# Shaping a nanobody against a cupin barrel protein

The starting design is a nanobody that sits against its target, a Cupin 2 conserved barrel domain-containing protein from Gammaproteobacteria, using all three CDR loops and a little framework. Every structure and outcome here is a prediction, with no binding experiment behind it.

Target: MSLQNILQTFAVINPNKQVSTEIADSSLYQRLNEDYNSFKGCELVSCYTFDKDWDSWEIHPAGDELVILMSGLVTFVIESGVETRETCLSKPGDYVVVPKGHWHTARLSKSSTVLFITPGEDTQHRSA

Starting design: QVQLVETGGGLVQPGGSLKLSCAASGSSISNLLMGWYRQAPGKQRELVATMLLDGDTLSEDSVKGRFTISRDNAKNTVYLQMNSLKPEDTAVYYCNAGDPRQIGILYWGQGTQVTVSS

Co-folded model of the target and the binder:
């Protein structure tokens, strides 16, 4: 087993609870789709540093997403029916669960590093 | 929508150099997984070089030390510096962008031809 850094190499948890490592290069999405049965039943463990508000909304129809602040200050805006809720992650280790099938986006006050555990099957986006 | 336009391809002699550019619009490249791919006739498209989210870069073994990916965030442009070119580097070169927030969606440029011959 070798040392990995989640900022460079993501992890895929398959339906059998086995973990594969995937370098976060520009071919990542193609590999996730092709090598994991269109990502059915899989979870992606990923980590990103953001400097600006997201310019799109996301939805994960396949399951809940776990969103964990590693550093910085990020507000997640989550739609629930006709209402939206804002949850501010301000301390390292703060987290929120984004429920299956809920559109969400992020607003940042400063550069922030966020860890995600995402049921990536059939994830969709729309413009903010 | 993200759009990518490659320029800088051409005909070059073995040992020569070229610098490819990939101008992006529709999103900031600082939020994207940017990479360069190539496709030789009759072959599958292959990754050449990529920029990781933390700013580190990786290159395929066959071009390591010869090709360098870089970016200019102010111009929203990614570059591929190609040195010590060989005939086997002949291919159409494509820029692509993966949005790490959009699993299953990739954006591709139109490609630019690089031909290395005597």
């Amino acid at each position: 087993m070798s040392l990995q850094n989640i900022l460079q190499t993501f992890a895929v948890i398959n339906p059998n609870k086995q973990v594969s490592t995937e370098i976060a290069d520009s071919s990542l999405y193609q590999r996730l789709n092709e090598d994991y049965n269109s990502f059915k039943g899989c979870e992606l463990v990923s980590c990103y540093t953001f400097d600006k508000d997201w310019d799109s909304w996301e939805i994960h129809p396949a399951g809940d997403e776990l969103v964990i602040l590693m550093s910085g200050l990020v507000t997640f805006v989550i739609e629930s029916g006709v209402e939206t809720r804002e949850t501010c992650l301000s301390k390292p280790g703060d987290y929120v669960v984004v429920p299956k099938g809920h559109w969400h986006t992020a607003r940042l006050s400063k550069s922030s590093t966020v860890l995600f555990i995402t049921p990536g099957e059939d994830t969709q986006h729309r413009s903010a | 929508q993200v759009q990518l336009v490659e320029t800088g391809g051409g005909l070059v002699q073995p040992g020569g150099s070229l610098k490819l550019s990939c101008a992006a619009s529709g999103s900031s490249i600082s939020n994207l997984l940017m990479g360069w791919y190539r496709q030789a006739p009759g072959k599958q498209r292959e990754l050449v070089a990529t920029m990781l989210l933390d700013g580190d870069t990786l290159s395929e073994d066959s071009v390591k030390g010869r090709f360098t990916i870089s970016r200019d965030n102010a111009k929203n442009t990614v570059y591929l510096q190609m040195n010590s070119l060989k005939p086997e580097d002949t291919a159409v070169y494509y820029c692509n962008a993966g949005d790490p927030r959009q699993i299953g969606i990739l954006y591709w440029g139109q490609g630019t031809q690089v031909t290395v011959s005597s």

Numbering runs sequentially along each chain, without an antibody scheme. CDR1 and CDR2 meet target D25 and S26, while CDR3 reaches across target Y29, Y48, W54 and H125. Each design makes one replacement in the baseline, the best binder so far.

## Around target Y48, S26 and Q30

Binder L53, in CDR2, rests against target Y48. What does L53->K do?

Result: A predicted loss, with no reliable pose. A charged side chain probably suits the aromatic ring less well than leucine does.

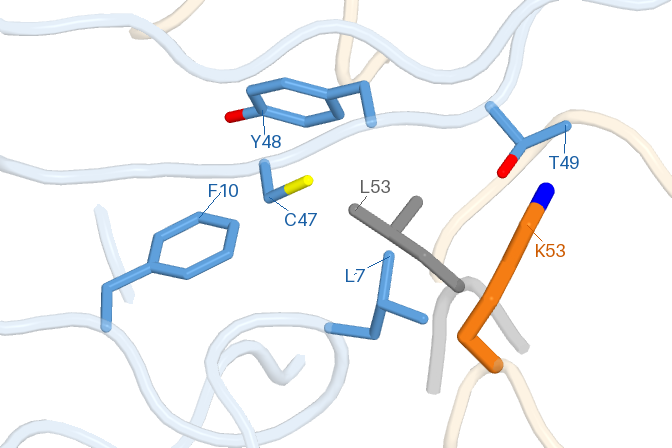
L53->K near target F10 and Y48, with the old side chain gray, the new one orange and target residues blue. The close-ups each come from a single predicted structure, whose polar contacts are dashed; some don't hold up in repeat predictions, and the text doesn't count them.

Binder N96, in CDR3, hydrogen-bonds to target S26. How does N96->F fare?

Result: The design is inferior by the score, and its placement is uncertain. Phenylalanine lacks the polar amide and may be too bulky here.

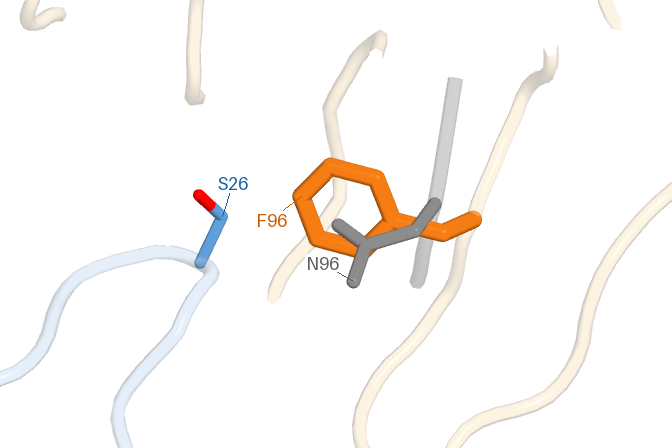
N96->F beside target S26.

Binder L106, in CDR3, lies against target Q30. What follows from L106->V?

Result: Predicted binding is about the same, so leucine stays. Valine still meets Q30, which suggests the shorter side chain suffices.

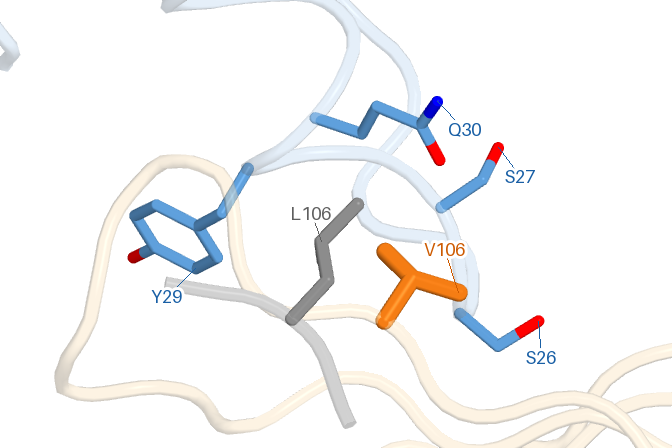
L106->V near target Y29 and Q30.

Binder M34, in CDR1, only grazes target S26. Does M34->S matter?

Result: The design is about level by the score, and methionine stays. The pose is uncertain, so contacts cannot explain the tie.

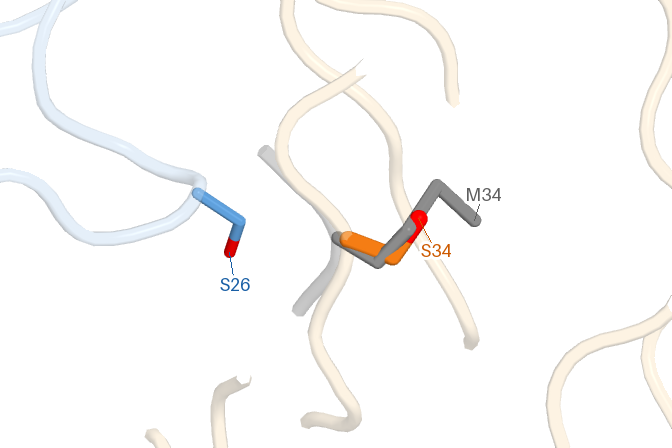
M34->S beside target S26.

Binder L33, in CDR1, presses on target D25 and S26. What happens with L33->I?

Result: The modelled interaction is essentially unchanged, and leucine stays. Isoleucine, similarly sized and hydrophobic, keeps both contacts.

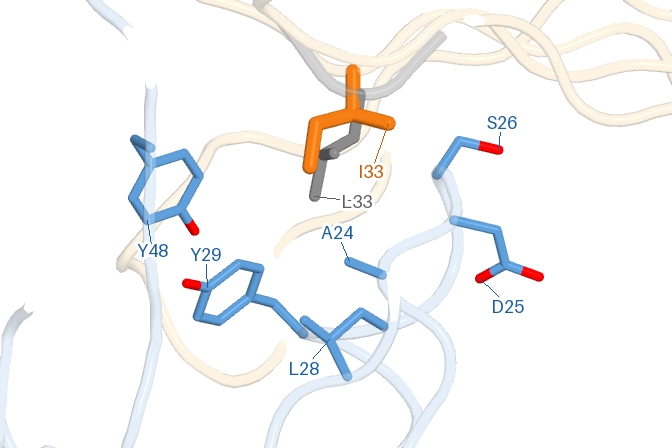
L33->I near target D25 and S26.

## The patch at target Y29 and L32

Binder I103, in CDR3, contacts target Y29, L32 and G120. How does I103->F compare?

Result: It is predicted to bind more tightly and becomes the baseline. Phenylalanine keeps those partners and adds target F39, L44 and T123, while binder L53 picks up target A24. The ring probably fills this largely hydrophobic patch more completely.

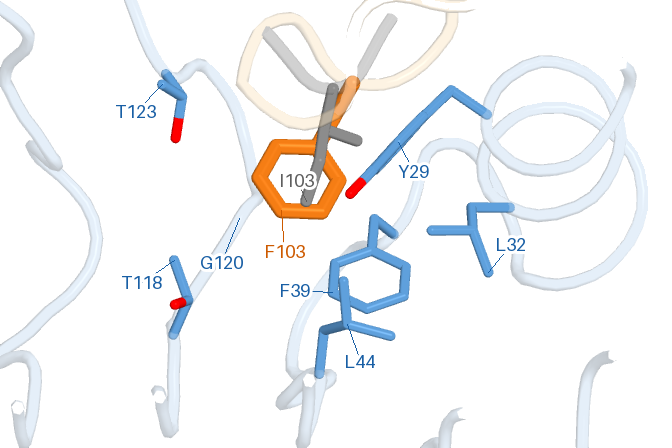
I103->F among target Y29, L32, F39 and L44.

Binder F103 now spans that patch. What is the effect of F103->G?

Result: The modelled interaction gets weaker, and no dependable pose emerges. Glycine presumably leaves the patch empty, so phenylalanine stays.

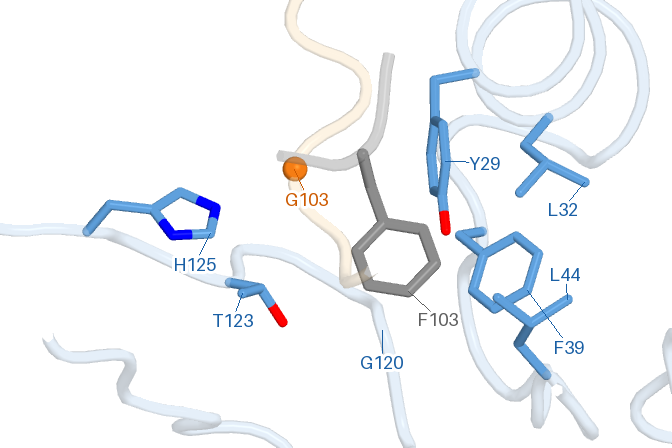
F103->G among target Y29, L32, F39 and L44.

## The loop at target D25 and S26

Binder N96 still hydrogen-bonds to target S26. What about N96->R?

Result: A large predicted loss, without a settled pose. Both arginine and phenylalanine are much larger than asparagine, which points to limited room.

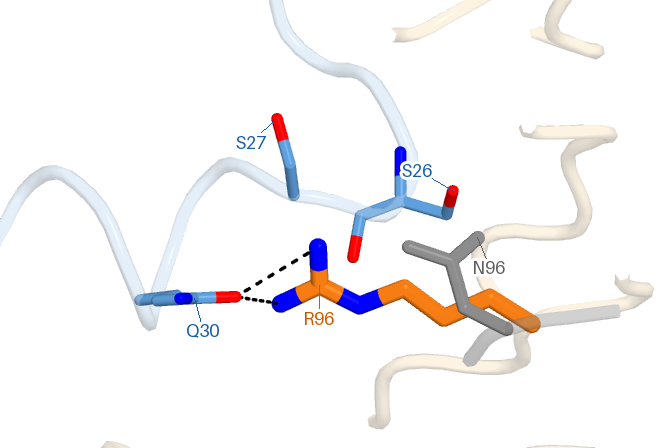
N96->R near target S26, S27 and Q30.

In this baseline, binder L33 touches target D25, S26, L28 and Y29. Where does L33->S lead?

Result: The design is predicted to bind far more weakly and cannot be placed reliably. Since isoleucine is tolerated, the position seems to need hydrophobic bulk that serine lacks.

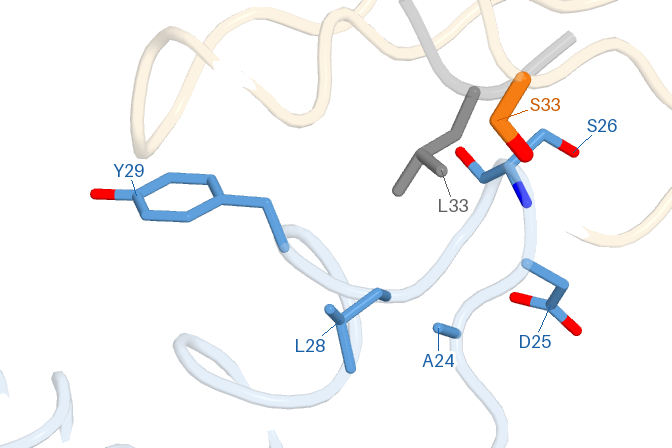
L33->S near target D25, S26, L28 and Y29.

## CDR3 along target Y29, W54 and H125

Binder Q102 leans on target H125. What does Q102->S change?

Result: The replacement is computed to be unfavorable. Serine still touches H125, so that contact does not explain the loss. Elsewhere, binder Y37 gains a hydrogen bond to target S26, while binder L53 loses target F10 and A24.

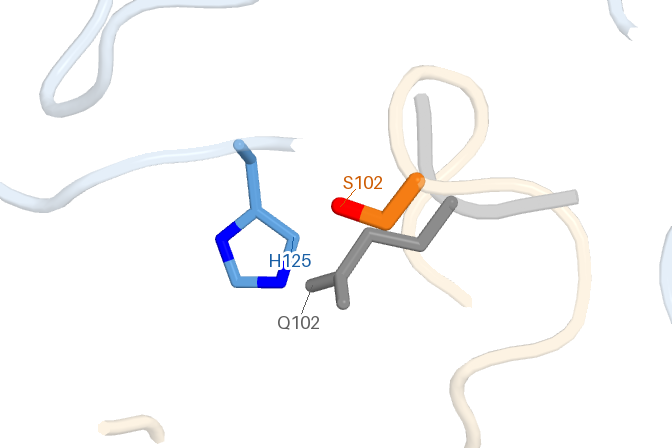
Q102->S beside target H125.

Binder G98 makes only glancing contact with target S26. How does G98->A turn out?

Result: A large predicted gain, and the new baseline. The added methyl group sits against target S26 and Y29. Binder N96 gains a hydrogen bond to the S26 backbone, and binder L106 reaches Y29. Alanine likely fills a small gap and may also steady the loop.

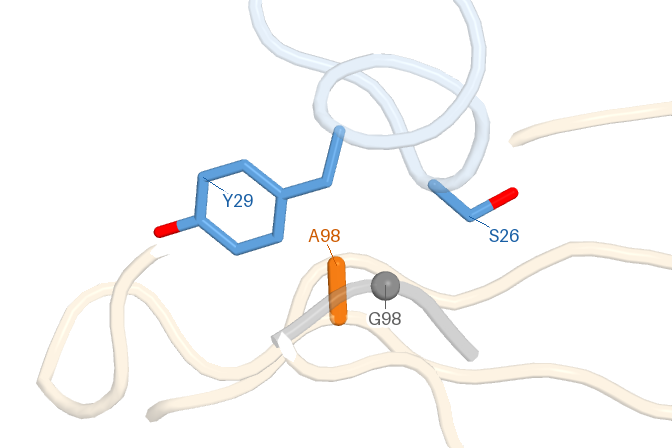
G98->A beside target S26 and Y29.

Binder R101 lies against target F50 and W54 in this baseline. What comes of R101->S?

Result: The design is far superior by the score, and serine is carried forward. It keeps the F50 contact and hydrogen-bonds to W54. Binder N31 and Y37 gain hydrogen bonds to target Y48 and S26, respectively, while binder N96 loses its bonds to S26 and binder L53 leaves target F10. A small polar residue may fit this aromatic surface more easily than a long charged one, letting the interface resettle.

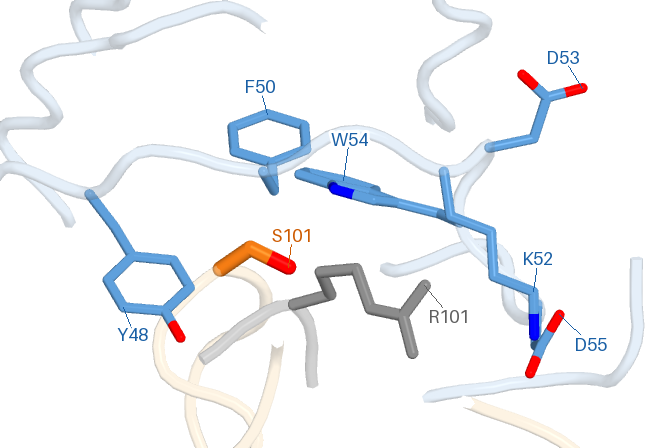
R101->S near target F50 and W54.

Binder Q102 now touches target W54 and S56, and hydrogen-bonds to target E58, the S56 backbone and, through its own backbone, target Y29. How does Q102->K do?

Result: It is predicted to bind more weakly, so glutamine stays. Lysine instead forms a salt bridge with target D55 and touches target H125, and the new bonds from binder N31 and Y37 disappear. The charge pair apparently does not make up for the lost hydrogen bonds.

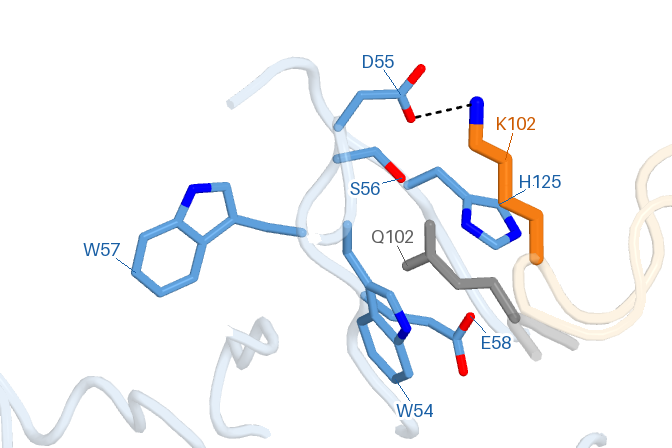
Q102->K near target D55, S56, E58 and H125.

Binder A98 sits against target S26 and Y29. What does A98->H bring?

Result: The modelled interaction gets much weaker. Histidine keeps Y29 but loses S26, and neighboring contacts rearrange. The space seems to fit a methyl group, with glycine too small and a ring too large.

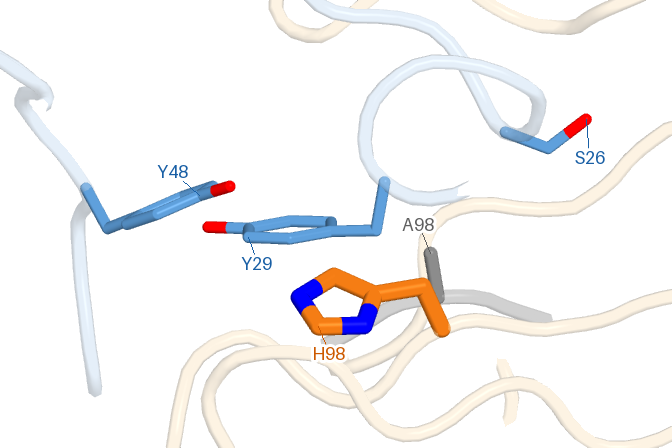
A98->H near target S26, Y29 and Y48.

Binder G104 lightly brushes target Y29 and H125. What happens with G104->Y?

Result: The replacement is computed to be strongly unfavorable. Tyrosine touches and hydrogen-bonds to target N33, but among other shifts, binder N31 and Y37 lose their bonds to target Y48 and S26. The loop may depend on glycine's small size or flexibility, which new contacts cannot replace.

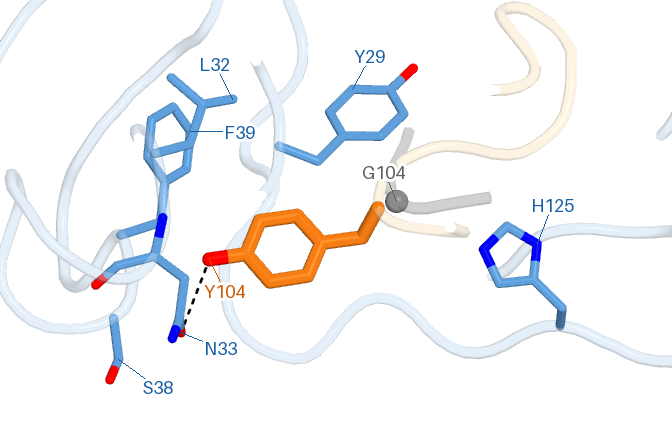
G104->Y near target Y29, N33 and H125.

## Beside target F10, Y48 and S26

Binder P100, in CDR3, rests on target F10 and Y48. How does P100->I compare?

Result: The design is inferior by the score. Isoleucine keeps both partners, but binder N31 and L53 lose target Y48 and binder S101 loses target F50, although other contacts appear. Proline's rigid ring probably helps position the surrounding residues.

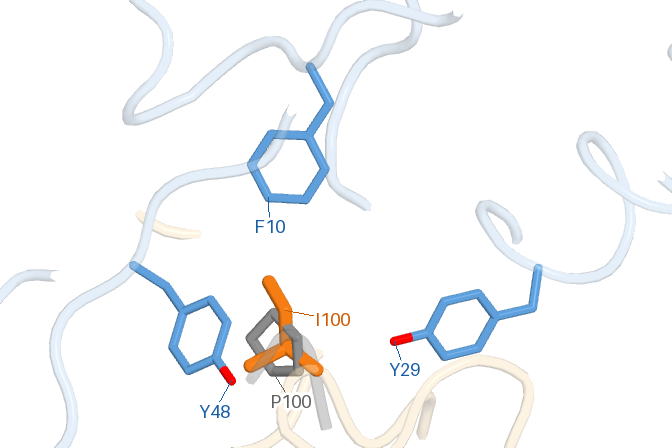
P100->I near target F10, Y29 and Y48.

Binder G35, in CDR1, scarcely reaches target S26. What does G35->K do?

Result: A large predicted loss, with no trustworthy pose. A long charged side chain probably has no room so close to the target loop.

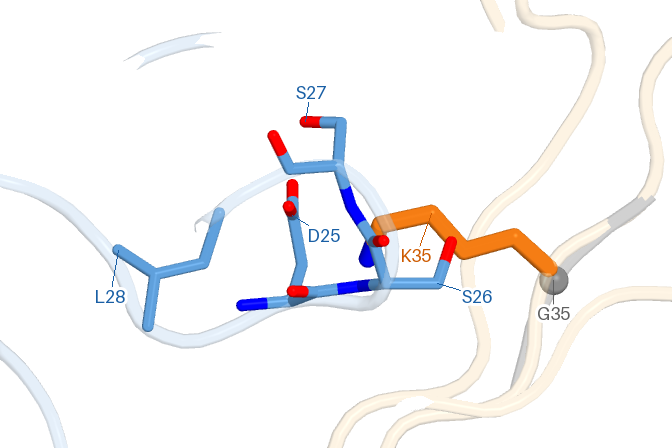
G35->K laid onto the earlier design's pose, near target D25, S26, S27 and L28.

## The whole interface

The best design overall carries G98->A/R101->S/I103->F, all in CDR3, and is predicted to bind far more tightly than the start, with a confidently modelled interface.

Final design: QVQLVETGGGLVQPGGSLKLSCAASGSSISNLLMGWYRQAPGKQRELVATMLLDGDTLSEDSVKGRFTISRDNAKNTVYLQMNSLKPEDTAVYYCNAADPSQFGILYWGQGTQVTVSS

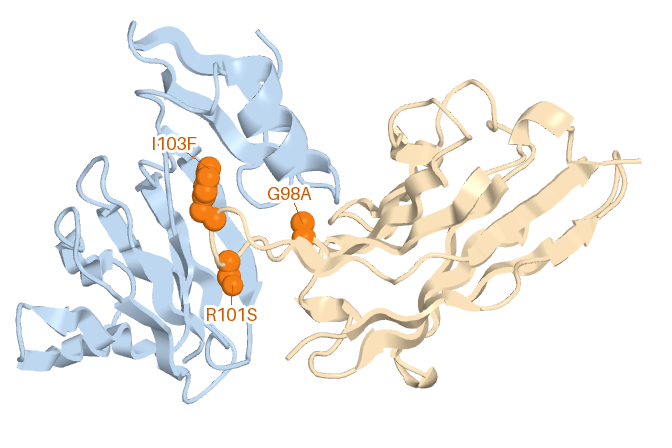
The final complex, with the target pale blue, the binder pale orange and the side chains that differ from the start as orange spheres.

Against this target, the predictions favor a CDR3 whose side chains match the space available. Binder position 103 does best with an aromatic ring on target Y29, L32, F39 and L44. Position 98 suits a methyl group against target S26 and Y29, and position 101 a small polar side chain beside target F50 and W54.

They also favor keeping binder P100 on target F10 and Y48, and binder Q102 for its hydrogen bonds to target S56 and E58. Outside CDR3, they prefer leucine or isoleucine at binder position 33, against target D25 and S26, and leucine over lysine at position 53, beside target Y48.

The predictions disfavor bulky replacements at binder positions 35, 96 and 98, around target S26, and tyrosine in place of binder G104. They also disfavor stripping hydrophobic bulk from binder positions 33 and 103.